# A minibinder against the strand and helix surface of an Alistipes hydrolase

The binder covers a patch of a metal-dependent hydrolase from Alistipes sp. CAG:29 where several strands meet a short helix and its following loop. Valine, leucine and proline side chains make up the middle of this surface, with charged residues among and around them.

Target sequence: MLTPRSEILCDRTSAEAFEMNCYTMRPGSVATPLEGVKVEAVAAYNTSPEHRQFHPRAREDCGYVLTVGGTRIYIAGDTEPTPELKVLRNIDIAFLPVNQPYTMTVDQAVQAVKALAPTIFYPYHYGQVEEKTDLDRLVSELEGVTEVRIRPME

Starting binder, 88 residues: GRARLRARYRDRDGREREIVVDVDEESEYAAAFAGAEIGERIDEHDPPDPDRPFDPDSVDFTVENAAGDAESIRREARRGLREFFRSR

Folding the sequences together gives this model.
């Protein structure tokens, strides 16, 4: 399965350098793993009481904001909508996880997209999990809000 | 540089408490993230109680060792703190 970071970084050498730097980052860290690429690590965790155990804040997992040539890309990681997500600004492209029951519900993803106001939204991890994600409702509720792009999971 | 964000507030028992978080000034979001972290630590000490809601605007922020704009750090920390309490 390809990660959203791999899909964004077309050059294999650039993707490997990016992943090496991100592996060592903690929430709130900033790095420049490649010339012209800035990365900020954003805490990724679940907030709902029922699902907190799947992605606890104490594990210090990260999503990332990448700035590449003036384009701002948020890759959320394994997370529900957090206060950190909701304070992000100037996000052009957002990748948000929608695999139930582990990450965002459709309602949560809609909330997050409206807070981020990206031009383009890519839901990911919507494939075969214990509960299928209602992608049709997701797309319909975001009509006129963002461009939703559905990509095959590999 | 790293600035130091100091949050002072009164807990549910009326005692003054203080939380200190370092803020990386190179990060666009670190001050707002620090505000959200402060909110979580307040909540951990005094879990939500509908009969005694906590007012996030009662928190007093001071900034030490800022190379840049300390007021911007305080403003962003307030924004993060408010978002934490709105979202929880």

All structures here are computer models, and every effect on binding is a prediction from those models rather than a measurement.

In the starting design, a binder loop from E26 to E28 hydrogen bonds to target K38 and E40. Helix 1 of the binder sets Y29 and F33 against the hydrophobic middle, while its helix 2 lies along target P83, K86, V87 and R89. Each trial applies replacements to the parent, the best design so far. Replacements always refer to the binder, and target residues are labelled as such.

## The second helix and the strands

Trial 1 combines S27Y, R79Q and E83K, and the variant is expected to be a much weaker binder than the parent. In the parent, S27 hydrogen bonds to target E40, R79 to the backbone of target V87, and E83 rests against the target helix. The variant has no reliable modelled pose, so the loss cannot be traced to any one of these.

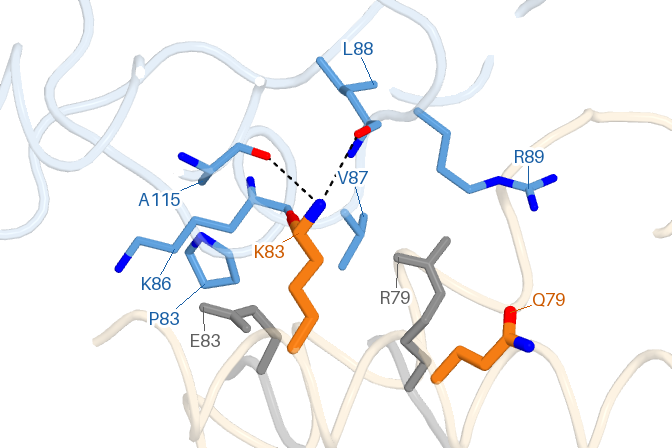
E83K and R79Q near target K86, V87 and R89, with old side chains in gray, new ones in orange and target residues in blue. Here and below, any dashes link polar atoms that lie close in one sampled model; the description keeps to bonds found in a majority of the models.

Trial 2 makes R2I, D24E and S58T, giving what is expected to be a stronger binder. Positions 2 and 58 have no lasting contact with the target before or after. D24 only grazes target V30, whereas E24, longer by a methylene, packs against it. That reach may explain the gain, although effects on the binder's own fold cannot be excluded. All three replacements pass into the new parent.

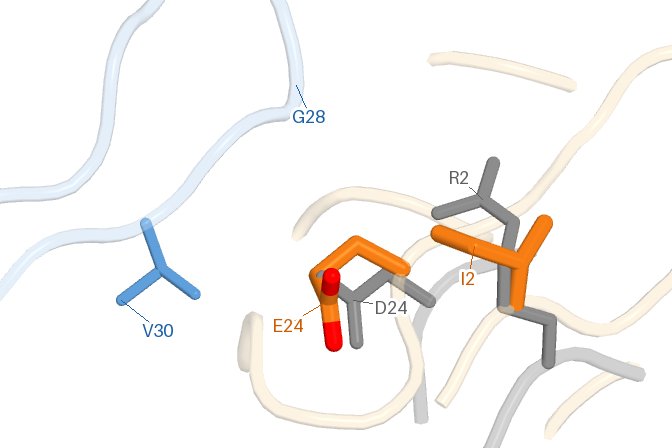
D24E and R2I, shown with target G28 and V30.

## The hydrophobic middle

With F33I and E83R, trial 3 is expected to bind about as well as the parent, which is retained. The F33 ring touches target G28, V42, E84, V87 and L88, but the smaller isoleucine reaches only target E84. R83 keeps contact with target V87 and adds a hydrogen bond to the backbone of target K86, while Y29 gains a backbone bond to target E40. These gains may offset the lost packing.

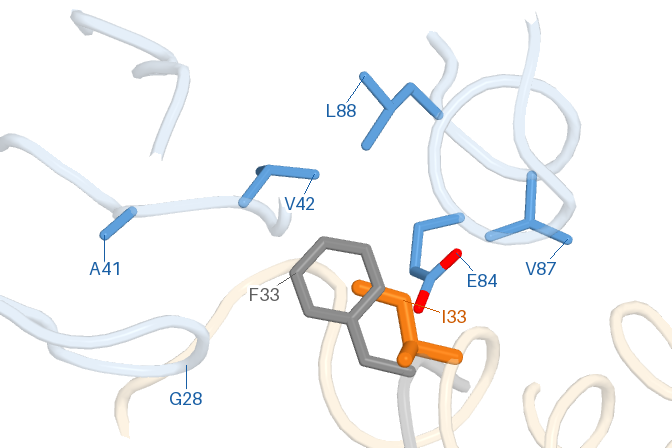
F33I beside target V42, E84, V87 and L88.

Trial 4 introduces E28Q, F33R and R79T, and a far weaker binder is predicted, with no dependable pose. Glutamine cannot preserve the salt bridge from E28 to target R72, and threonine lacks the reach of R79. Arginine at 33 also brings a charge to a largely nonpolar site. Any of these could contribute.

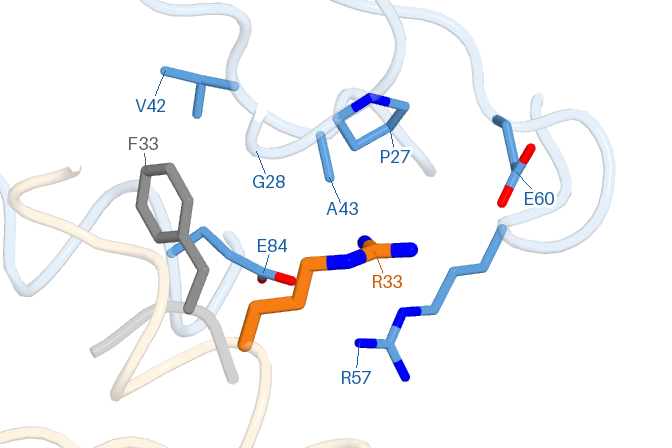
F33R among target G28, V42, R57 and E84.

The variant of trial 5, carrying Y29D, F33R and S87R, is expected to be a much weaker binder. Y29 normally packs against target E40, V65 and L88 and hydrogen bonds to target R72 and the backbone of target R89; S87 bonds to target K86. No convincing pose emerges, plausibly because both central aromatic rings have given way to charged groups.

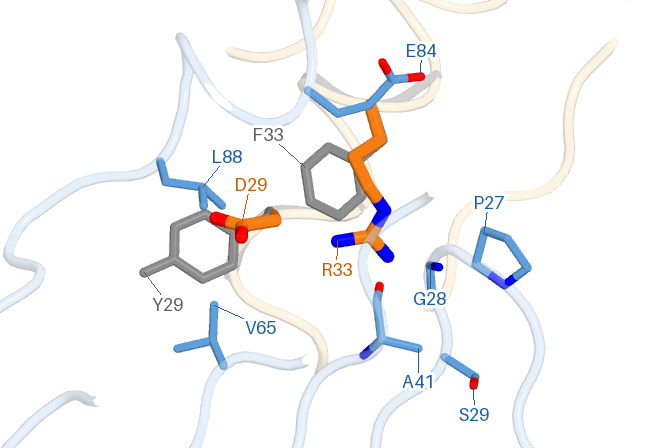
Y29D and F33R near target V65, E84 and L88, with the variant laid onto the parent's pose.

## The loop and the interface rim

For E24N and A36R in trial 6, the expectation is a much weaker binder. N24 merely brushes target V30, where E24 packed. Unlike the small A36, R36 packs against target P83 and E84 and forms a salt bridge with the latter, but it also approaches positively charged target R57. Repulsion there, with the loss of F84 packing on target P83, may outweigh the new ion pair.

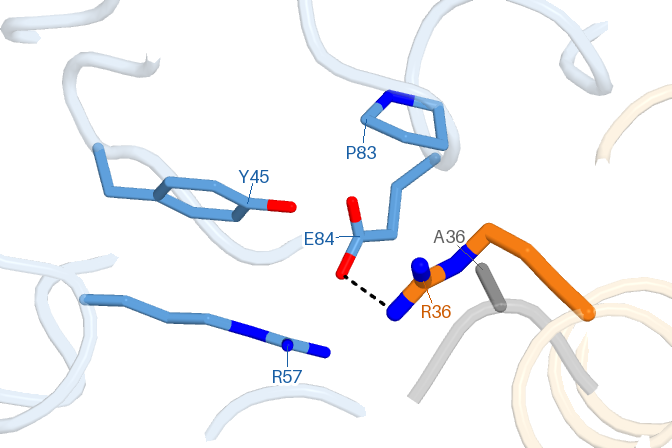
A36R with target R57, P83 and E84.

Trial 7 pairs E26M with F84M, and predicted binding is far weaker. M26 packs on target V30 but lacks the backbone hydrogen bond that E26 makes to target K38, which suggests a shifted loop. M84 touches target P83 as F84 did. These modest changes do not fully explain so large a drop.

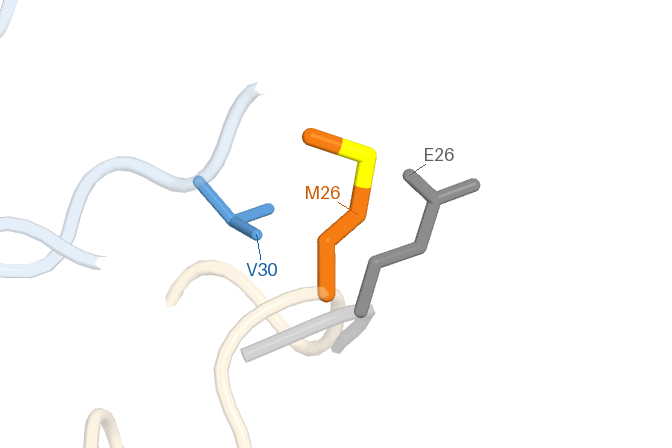
E26M next to target V30.

E26R, E76I and E83D together, in trial 8, are expected to make a much weaker binder. R26 likewise exchanges the bond to target K38 for contact with target V30. Isoleucine removes the salt bridge from E76 to target R89. The short D83 pairs with that arginine instead but gives up the packing of E83 along the target helix, so a substitute ion pair appears insufficient.

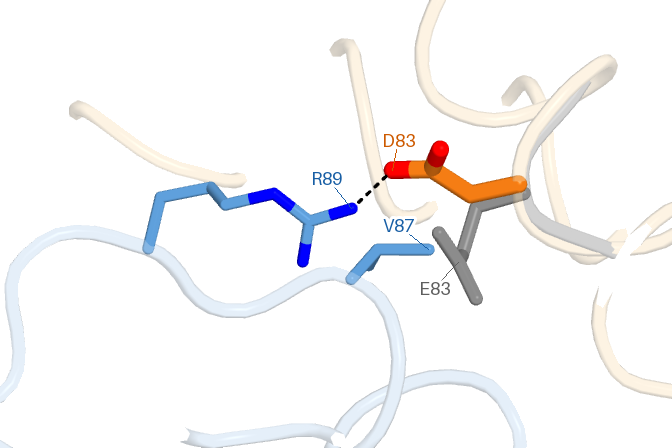
E83D near target V87 and R89, with the parent laid onto the new pose.

## Contacts along the target helix and strand edge

Trial 9 tests F33I, S72R and S87R, and the result is expected to be a far weaker binder. I33 again reaches only target E84, and position 72 stays out of steady contact. R87 packs on target P83 and K86, but replaces the serine's hydrogen bond to that lysine with a like charge. Since F33I was tolerated in trial 3, the added arginines or the absence of R83 may account for the difference.

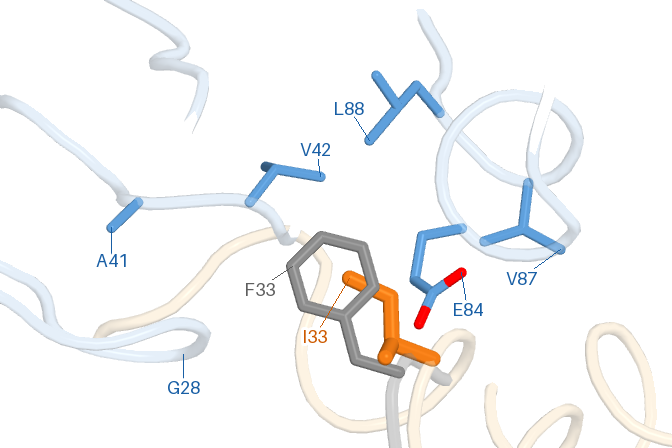
F33I facing target V42, E84, V87 and L88.

A much weaker binder is also expected from trial 10, which makes E26F and E28K. Both positions keep their backbone hydrogen bonds. K28 gains a bond to target N90, yet puts a positive charge beside target R72, where E28 formed a salt bridge, and Y29 loses its bond to that same arginine. The charge reversal is the likelier cause, though it is not tested alone.

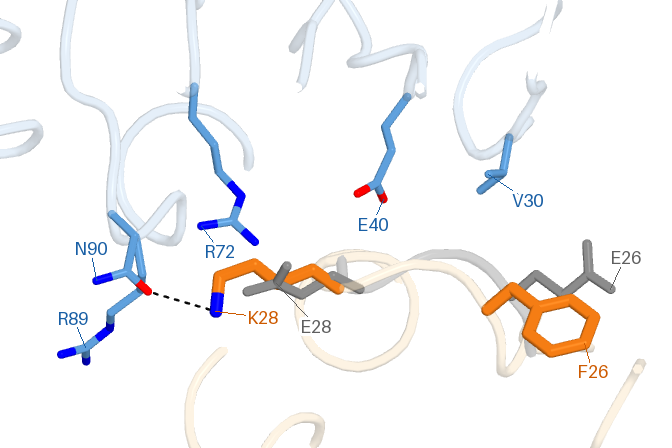
E28K and E26F with target V30, E40, R72 and N90.

In trial 11, E83R and F84L yield a design expected to bind much more weakly. R83 bonds to the backbone of target K86 and A115, and L84 still touches target P83. Elsewhere, F33 loses contact with target G28, and R79 its packing on target V87. Because E83R was tolerated in trial 3 and both trials that replace F84 fare badly, that ring may matter in ways the contacts do not show.

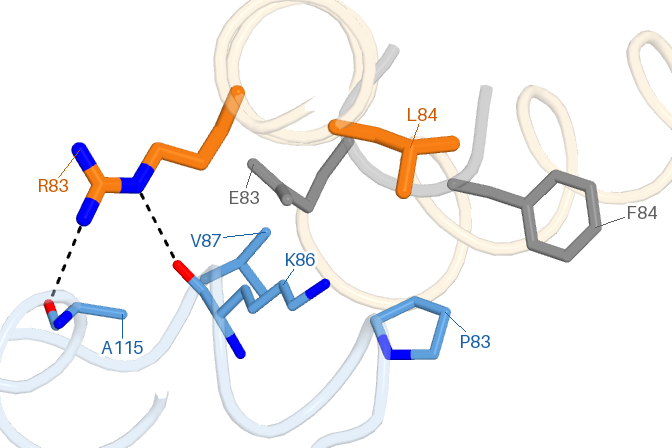
E83R and F84L beside target P83, K86, V87 and A115.

## The face of the first helix

Trial 12 brings in A36I and E40F, and this variant is expected to be a stronger binder. Where A36 scarcely reached the target, I36 packs against target P83, E84 and V87, adding bulk without the charge of R36. Binder E40 lay against target R57; F40 keeps that contact and extends to target Y45. E37 gains a salt bridge to target R57, while F84 and S87 lose their contacts. Broader nonpolar packing probably underlies the gain, and both replacements are carried forward.

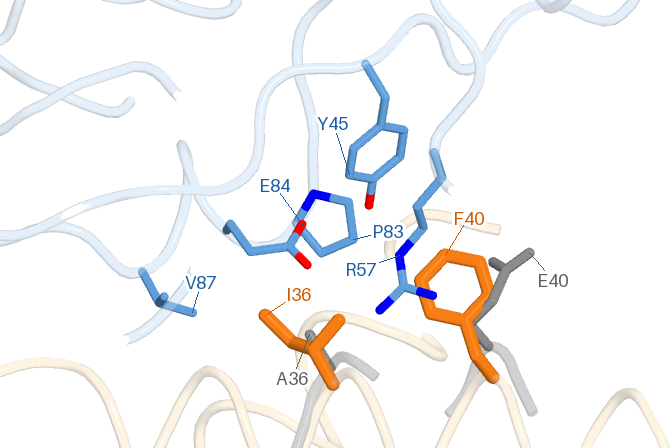
A36I and E40F against target Y45, R57, P83, E84 and V87.

Trial 13 applies F33Y, E37Y and E76K, and is expected to give a much weaker binder than the new parent. Y37 and K76 make no stable contacts, so the salt bridges to target R57 and R89 disappear. Y33 loses target G28 and L88, perhaps because its hydroxyl fits poorly, and R79 comes away from target V87.

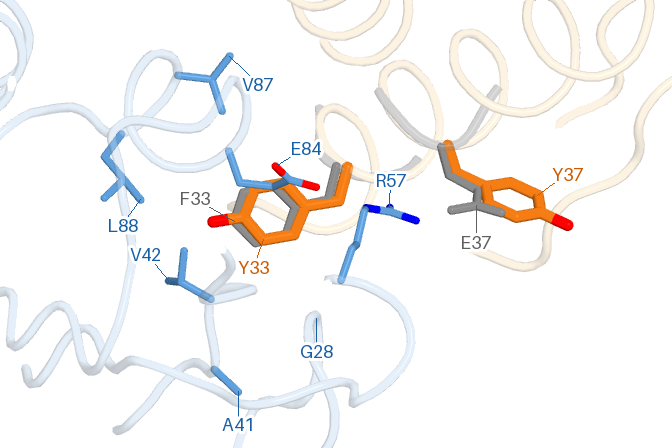
F33Y and E37Y with target V42, R57, V87 and L88.

E37D, F40W and E83K, in trial 14, leave expected binding essentially unchanged, and the parent stays. D37 preserves the salt bridge to target R57, while W40 keeps the aromatic packing and adds a hydrogen bond to target Y45. K83 packs on target P83, K86 and V87 as glutamate did, suggesting that length matters more than charge here.

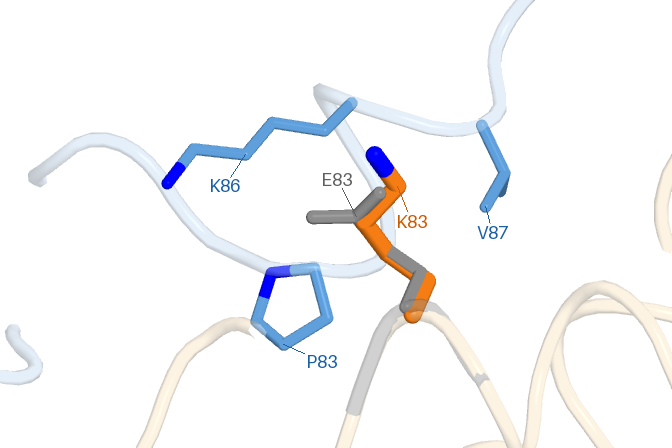
E83K along target P83, K86 and V87.

## Around target R72 and R89

Trial 15 combines Y29W, F33Y and E76D into what is expected to be a weaker binder. W29 still packs against the target but loses target V65 and the tyrosine's hydrogen bonds. Y33 again misses target G28 and L88. D76 keeps its charge yet forms no salt bridge, apparently being too short to reach target R89.

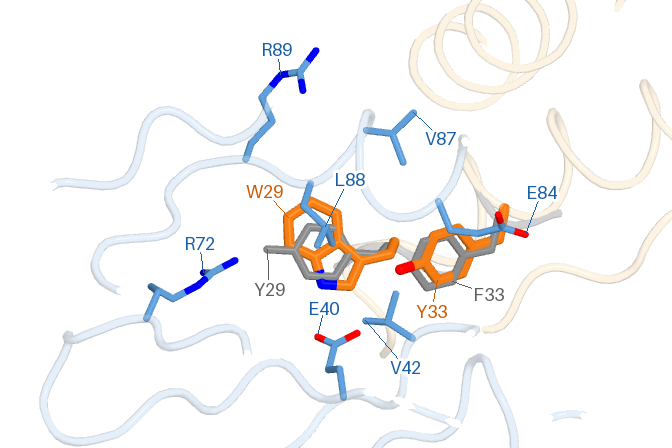
Y29W and F33Y with target E40, R72, V87, L88 and R89.

With E28W, F40W and R79F, trial 16 is predicted to bind more weakly than the parent. W28 lies against target R72 without a salt bridge, and F79 touches target V87 without the arginine's hydrogen bond. W40 packs as F40 did and was tolerated in trial 14, so the lost polar contacts are the more probable cause.

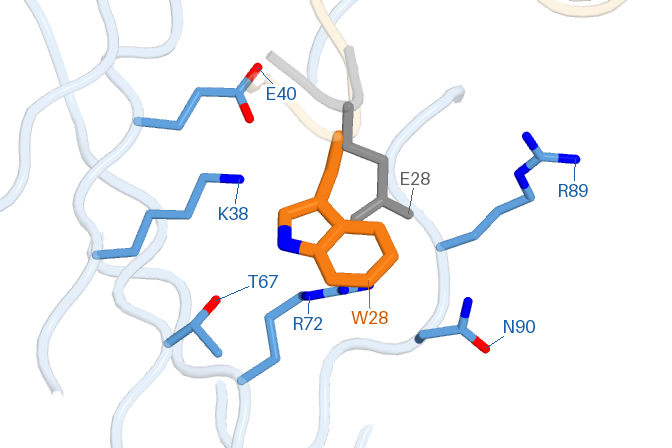
E28W near target K38, E40, R72 and N90.

Trial 17 makes I19V and F33G; a far weaker binder is expected, and no reliable pose is found. I19 has no steady target contact. Glycine removes all side-chain packing at 33 and tends to destabilize helices, making F33G the likelier cause.

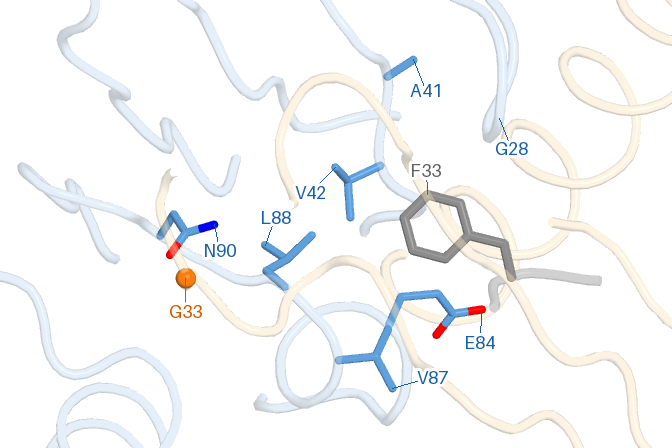
F33G near target V42, V87 and L88, with the variant laid onto the parent's pose.

## The overall interface

The best design is that of trial 12, carrying R2I, D24E, A36I, E40F and S58T. It is expected to be a much stronger binder than the starting design, and its interface is modelled with confidence.

Final binder: GIARLRARYRDRDGREREIVVDVEEESEYAAAFAGIEIGFRIDEHDPPDPDRPFDPDTVDFTVENAAGDAESIRREARRGLREFFRSR

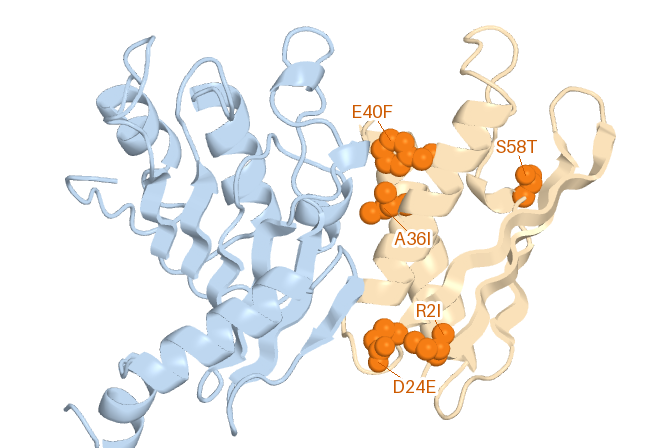
The final complex, with the target in pale blue, the binder in pale orange and side chains that differ from the start as orange spheres.

The predictions favor a hydrophobic face on the binder's first helix: tyrosine at 29 for packing and hydrogen bonds, phenylalanine at 33 over target V42, V87 and L88, isoleucine at 36, and an aromatic ring at 40 against target Y45 and R57. Around it they favor acids facing the target's arginines, with E28 at target R72, glutamate or aspartate at 37 at target R57, and the longer glutamate at 76 at target R89. The preferred design also keeps E24 against target V30, the loop's bonds to target K38 and E40, R79 at the backbone of target V87, and a long side chain of either charge at 83.

Although every replacement was tested in combination, the predictions argue against charge or glycine at 33, aspartate at 29, positive side chains at 28, 36, 76 or 87, and replacing E26 or F84.